# Design review of a minibinder against a PPC domain-containing protein from Euryarchaeota

Target sequence: MEFTTTEQGMVVLLEPGDEVLESLATVRDAADVTGGFFTGIGAVDRATLGHYDTDTEEYTEETFEGQFEVTAFSGNVGPDKIHAHIQLAKRDFSTIGGHCSGARVSGTFEILLVPSGTTLEHELDERTGLDVFDLSE

Starting design: HPDDYEVLSDKNVKILARFVIKRAKEEGDPYYPLIAEFYRAVIRFAEAGGDSEELLEEAERAYRKVAAAEGNRYARVAARTRRYVVRRFERSQ

Here is the predicted structure of the unmutated complex.
């Protein structure tokens, strides 16, 4: 992996075999980013997708293996959490997507991480059972 | 849902460590000697394959000096790096 700081944030280039979220956590910590948003583009051969049912508060995961174009990758970071969503296009151009708890780069993967300029902590929202930014600070 | 960065690979923890050492030096951070001591110990631990108790203890001793430094801007990233190192060692056992 390689990364650099620009006026707009951190630009990250991942290599085949890199873990997307672990690499993003490395850049967040290296650059001391304590709040921000990110977007990315690339290709992966493994991704773990999650779905959260807000009514039952049940979370399910599934790992998919194949050759996927990443048609959307976005989320936010706090000092202790990365919250990511991903959308994967298959060879027939059908798509699957969800919460992303892991993905492995197969081609290339590029990320722009935009720091918020302030610390944004994730905290449990009792109304939904999800971790969200606490803006009360 | 959860965080998948509970353990960094030996490659990524070294990338993190080298970047922090370089940044702390370039910024003229008043705690640079303590920060560099800790992150160099982290690099040695990762280069040895993440399974040396002696190198883990060396990193932990250096971490405690960083953690005791009041107002240290690297305290958060050092604490997280220490957790990565401890979890990496535990998985090697």

The site combines a helical stretch of the target, from Leu21 to Ala31, with nearby strands and loops, including Phe3 and the segment from Pro79 to His83. It mixes nonpolar side chains with acidic ones such as Glu22, Asp29 and Asp80. The 93-residue binder faces it with its N-terminal loop and its first and fourth helices. All structures and outcomes here are computed, with effects on binding inferred from models of the complex and never measured.

Round 1. R80A shortens an arginine in the binder's fourth helix that lies against target Asp29, forms salt bridges with Asp29 and Asp80, and hydrogen-bonds to the Pro79 backbone, close to the like-charged Arg28. The variant scores below the starting design. Alanine makes no lasting contact, so the acidic partners probably matter more than any repulsion from Arg28.

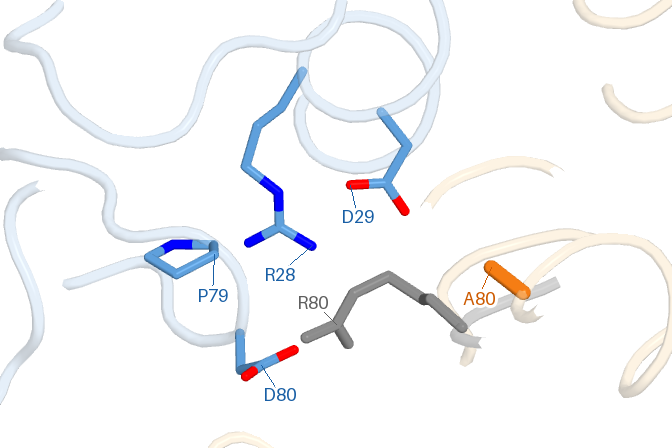
R80A beside target Arg28, Asp29, Pro79 and Asp80, with the old side chain in gray, the new one in orange and target residues in blue. These views use one predicted model apiece and draw its polar contacts as dashes; some don't hold up in repeat predictions, and the text doesn't count them.

Round 2. V7N replaces a valine in the binder's N-terminal loop that only grazes target Glu22. It scores above the start and becomes the running best. Asparagine also just brushes Glu22, while binder Asp4 gains a salt bridge to target Lys81, and binder Arg76 gives up target Asp80 and Glu121 and meets Thr34. The benefit may be indirect, since contacts at position 7 do not explain it.

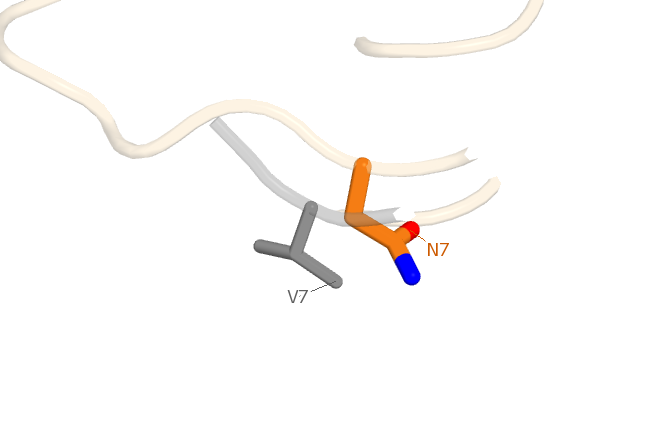
V7N, with no target residue near enough to draw.

Round 3. L16Y puts an aromatic ring in the binder's first helix, where leucine rests against target Asp29 and Ala30. It scores far below the running best. The model can no longer place the binder reliably, plausibly because tyrosine is too bulky for a spot so close to the target helix.

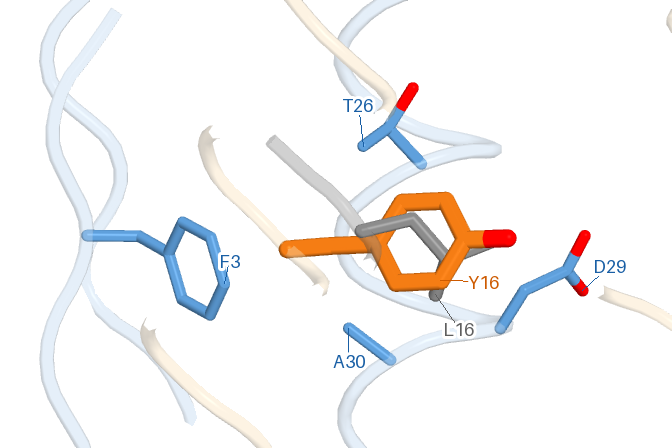
L16Y with target Phe3, Thr26, Asp29 and Ala30.

Round 4. R76P changes a fourth-helix arginine of the binder that pairs with target Asp32 and leans on Thr34. The substitution is predicted to destabilize the complex. Proline keeps neither contact, and it may also strain the helix, so lost charge need not be the whole cause.

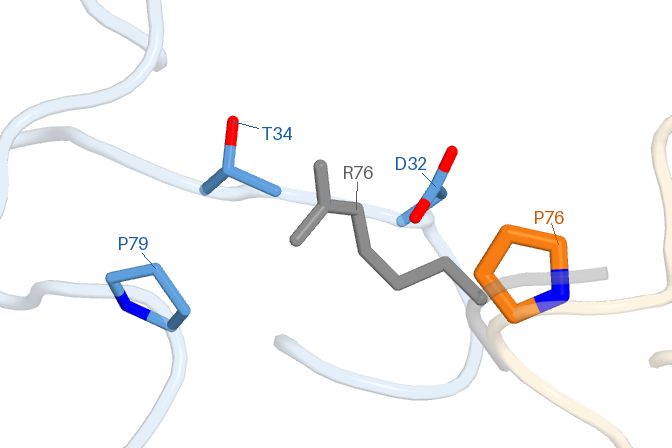
R76P with target Asp32, Thr34 and Pro79.

Round 5. L16K introduces a positive charge at the binder leucine that touches target Asp29 and Ala30. The result falls below the running best. Lysine keeps both contacts and adds a salt bridge to Asp29, but binder Asp3 and Asp4 lose their bonds to target Ile82, His99 and Lys81. The new ion pair apparently does not make up for the disturbed loop.

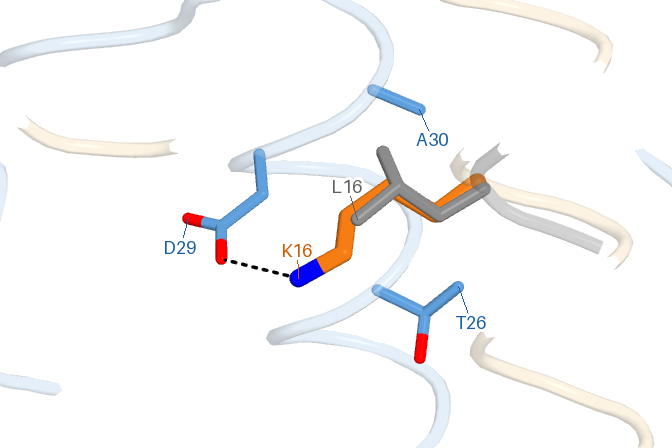
L16K with target Thr26, Asp29 and Ala30.

Round 6. L16I swaps the same binder leucine, against target Asp29 and Ala30, for its isomer. This is predicted to destabilize the complex. Isoleucine touches Thr26 and Ala30 but leaves Asp29, and binder Asp3 again loses its backbone bond to target Ile82. Branching nearer the backbone probably changes how the helix sits.

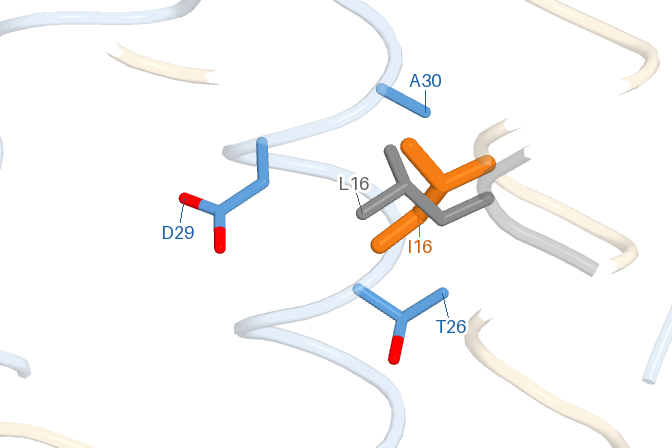
L16I with target Thr26, Asp29 and Ala30.

Round 7. A69S adds a hydroxyl to a binder loop residue with no regular target contact. The variant scores about level with the running best and is not kept. Serine finds no partner either, as expected away from the interface.

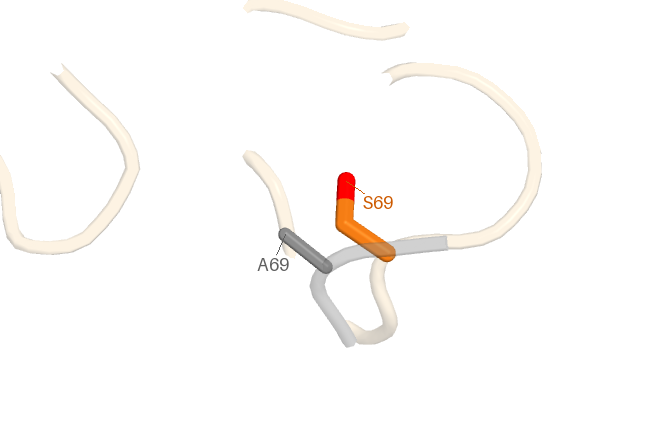
A69S, with no target residue within drawing range.

Round 8. F19L and R23L both alter the binder's first helix, where Phe19 lies against target Phe3 and Ala30, and Arg23 only skims Ala30 and Ala31. The pair leaves predicted stability essentially unchanged and is not carried forward. Leu19 keeps the phenylalanine's partners, while Leu23 lightly touches Phe3 and Ala30. This suggests that the nonpolar patch does not require an aromatic ring, though neither substitution is tested alone.

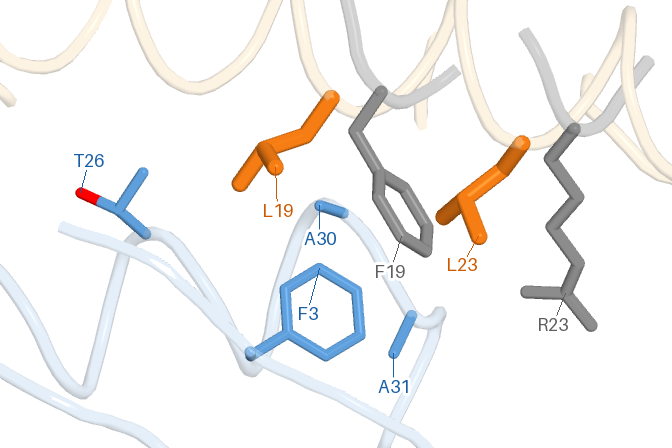
F19L and R23L with target Phe3, Thr26, Ala30 and Ala31.

Round 9. S9V and R76A come together. Binder Ser9, in the N-terminal loop, hydrogen-bonds to target Glu22 through side chain and backbone, while Arg76 engages Asp32 and Thr34. The variant scores far below the running best, and no reliable binding arrangement emerges. Losing a hydroxyl and a charge in separate parts of the interface could explain this, but their shares cannot be separated.

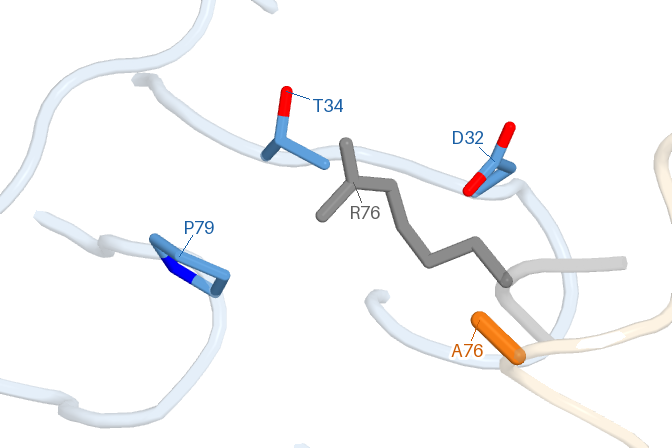
R76A with target Asp32, Thr34 and Pro79.

Round 10. R80K keeps the charge of the binder arginine that contacts target Asp29, Asp80 and the Pro79 backbone near Arg28. It is predicted to stabilize the complex and joins V7N in the running best. Lysine reproduces all of arginine's contacts, so these do not account for the gain. Its smaller charged tip may simply fit better here.

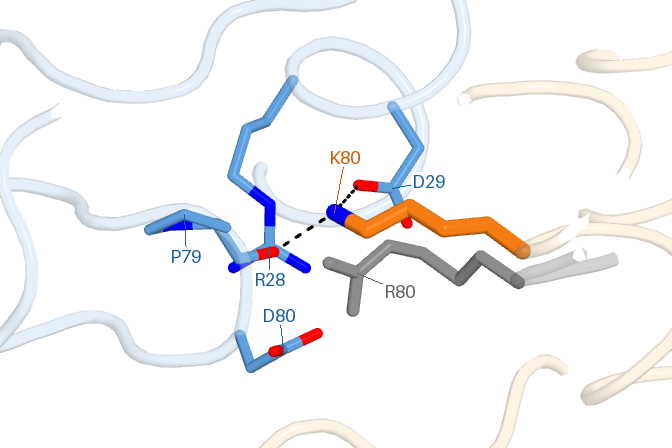
R80K with target Arg28, Asp29, Pro79 and Asp80.

Round 11. E6S and S52T change two binder loop residues, neither in lasting contact with the target. Together they score above the running best, and both are carried forward. Ser6 now lies against target Asp80 with a backbone-to-backbone hydrogen bond, and binder Tyr5 gains a backbone hydrogen bond to target Arg28, although the Asp4 salt bridge to target Lys81 goes. Thr52 stays clear of the target. Removing a negative charge near Asp80 may let the loop settle closer, but no variant isolates E6S.

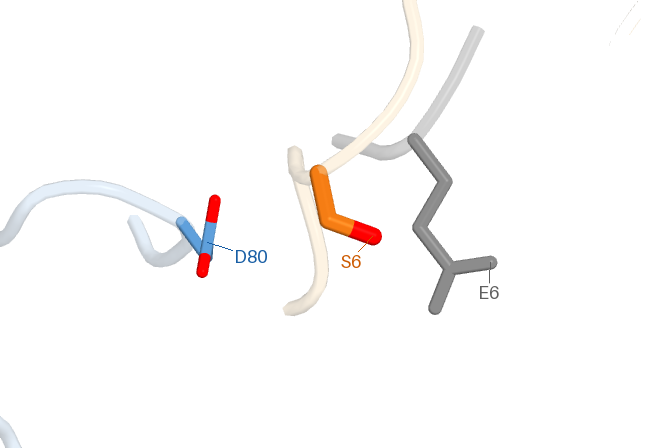
E6S with target Asp80.

Round 12. L16I returns on the updated binder, whose Leu16 now touches target Thr26, Asp29 and Ala30. This time it scores far below the running best. Isoleucine again misses Asp29, and binder Tyr5 and Ser6 lose their backbone bonds to target Arg28 and Asp80. Every replacement tried here fares worse, suggesting that leucine's shape helps position the rest of the interface.

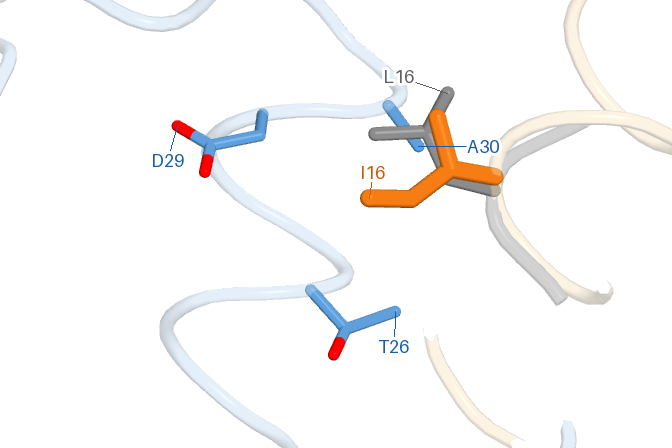
L16I in the updated binder, with target Thr26, Asp29 and Ala30.

Round 13. R76K exchanges one basic side chain for another at the binder position that meets target Asp32 and Thr34. The complex is predicted to be less stable. Lysine only brushes Asp32, Thr34 and Pro79, forming no salt bridge. Unlike position 80, this one seems to need arginine's reach or its broad guanidinium group.

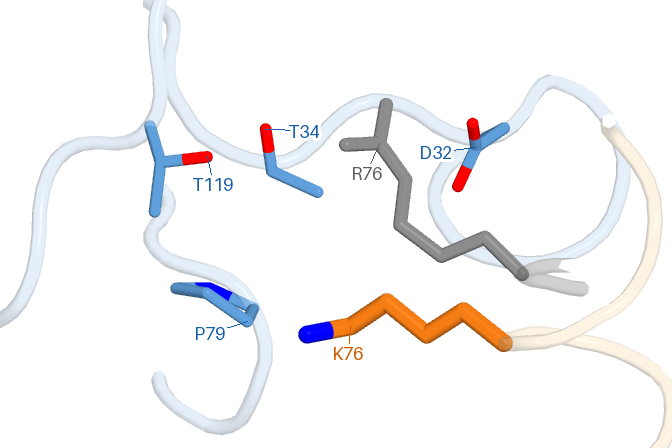
R76K with target Asp32, Thr34, Pro79 and Thr119.

Round 14. R23E reverses the charge of a first-helix binder residue that currently hydrogen-bonds to target Thr5. It scores about the same as the running best, which stays in place. Glutamate makes no lasting contact, so that bond appears to contribute little, consistent with the tolerance of leucine in round 8.

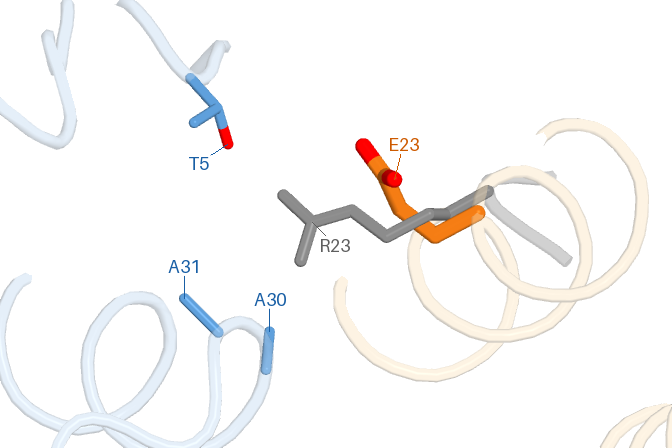
R23E with target Thr5, Ala30 and Ala31.

Round 15. Y5I and I15V shrink two binder side chains. Tyr5, in the N-terminal loop, nestles against target Leu21, Ala25 and Ile82, bonds through its backbone to Arg28 and Asp80, and hydrogen-bonds to the Ser101 backbone; Ile15, in the first helix, touches target Met1. The pair is predicted to destabilize the complex severely. Ile5 holds no contact, Val15 only grazes Met1 and Phe3, and binder Asp3 and Ser6 lose their hydrogen bonds to the target. Tyrosine's loss is the likelier cause, though the pairing leaves that open.

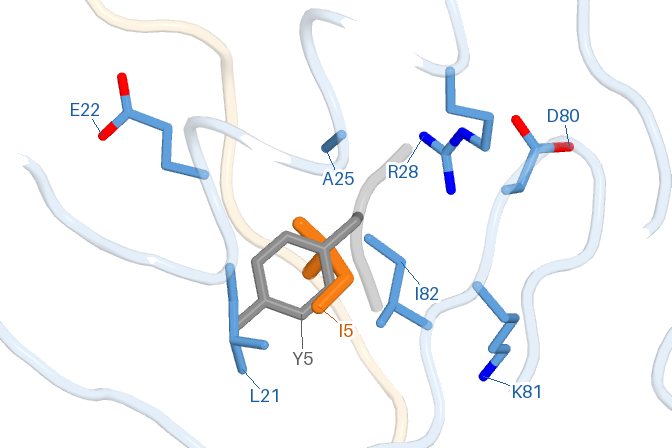
Y5I with target Leu21, Glu22, Ala25, Arg28, Asp80, Lys81 and Ile82.

Round 16. K80A removes the binder lysine that bridges target Asp29 and Asp80 and bonds to the Pro79 backbone. The variant lands far below the running best. Alanine has no regular partner, and the N-terminal loop shifts, with binder Tyr5 losing target Ala25 and Arg28. New contacts from binder Asp3 and Asp4 evidently do not compensate. As in round 1, a long, positive side chain appears important here.

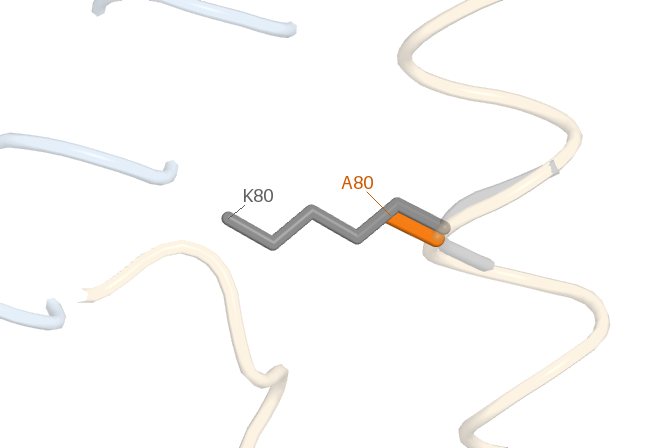
K80A, with the old binder laid onto the new pose and no target residue close enough to draw.

Round 17. Y5N alone replaces the binder tyrosine that sits among target Leu21, Ala25 and Ile82 and bonds to Arg28, Asp80 and Ser101. It scores far below the running best. Asparagine retains only Leu21, and binder Pro2 loses target Tyr59. Neither a small polar residue here nor a branched nonpolar one in round 15 reproduces tyrosine's contacts, which probably require both its ring and its hydroxyl.

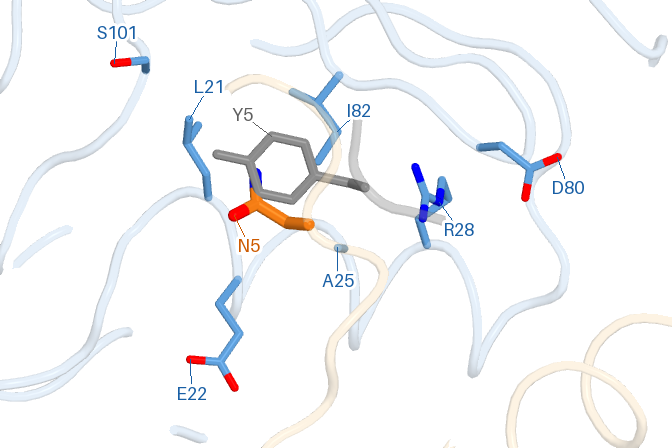
Y5N with target Leu21, Glu22, Ala25, Arg28, Asp80, Ile82 and Ser101.

Round 18. D3G strips the side chain from a binder loop residue that hydrogen-bonds to target His99, touches Ile82 and pairs with its backbone. The substitution is predicted to destabilize the complex. Glycine keeps only the backbone bond, while binder Ser6 lets go of target Asp80 and Tyr5 loses its bond to Arg28. Lost side-chain contacts and greater flexibility may both loosen the loop.

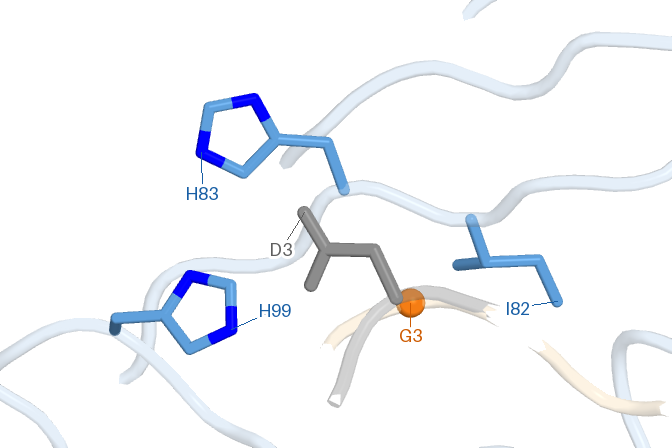
D3G with target Ile82, His83 and His99.

Round 19. L8I alters a binder loop residue that skims target Asp29, and E53R reverses a third-helix charge with no regular target contact. Together they score below the running best. Ile8 only grazes Glu22 and Thr26, and Arg53 stays out of contact, but binder Tyr5 loses target Ala25, Ile82 and its backbone bond to Asp80. A displaced tyrosine may explain the drop, though neither substitution can be singled out.

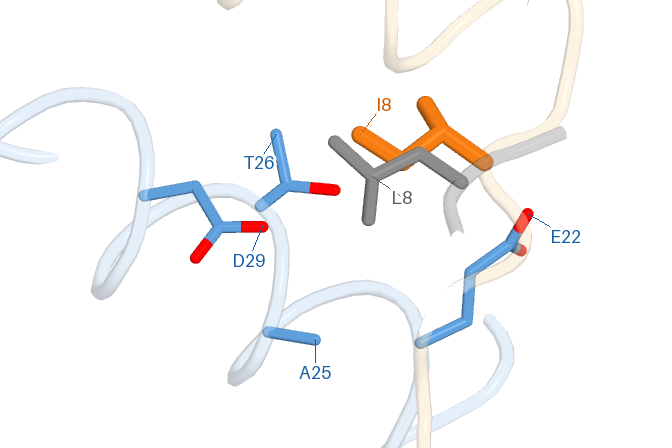
L8I with target Glu22, Ala25, Thr26 and Asp29.

The overall best is the design from round 11, carrying E6S, V7N, S52T and R80K. It scores far above the start, and its interface is predicted with confidence.

Final design: HPDDYSNLSDKNVKILARFVIKRAKEEGDPYYPLIAEFYRAVIRFAEAGGDTEELLEEAERAYRKVAAAEGNRYARVAAKTRRYVVRRFERSQ

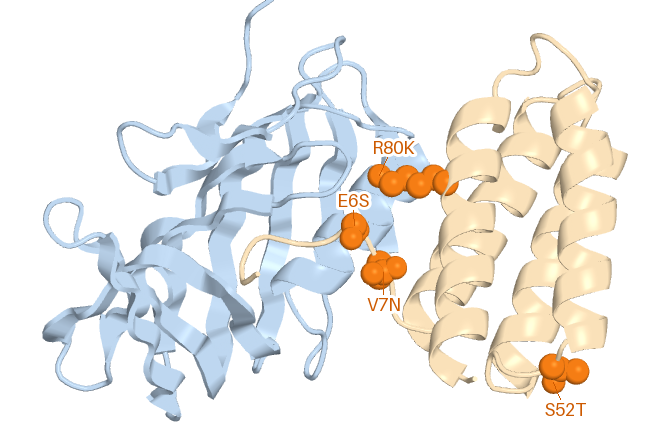
The final complex, with the target in pale blue, the binder in pale orange and side chains that differ from the start as orange spheres.

The predictions favor a binder whose N-terminal loop follows the target backbone at Asp80 and Ile82. Binder Tyr5 anchors that loop against target Leu21, Ala25 and Ile82, and Asp3 adds a hydrogen bond to His99. Asparagine is favored at position 7 for unclear reasons, and serine at 6 has support only in combination with Thr52.

In the first helix, the models prefer leucine at binder position 16, against target Thr26, Asp29 and Ala30. A nonpolar residue at 19 covers target Phe3 and Ala30, while position 23 is tolerant. In the fourth helix they favor positive charges matched to their partners: arginine at 76 for target Asp32, and lysine at 80 for target Asp29 and Asp80.

The predictions argue against shrinking Tyr5 or Asp3, removing either of those positive charges, and putting an aromatic, charged or beta-branched residue at 16. They also warn against substitutions that gain a local contact while loosening the N-terminal loop.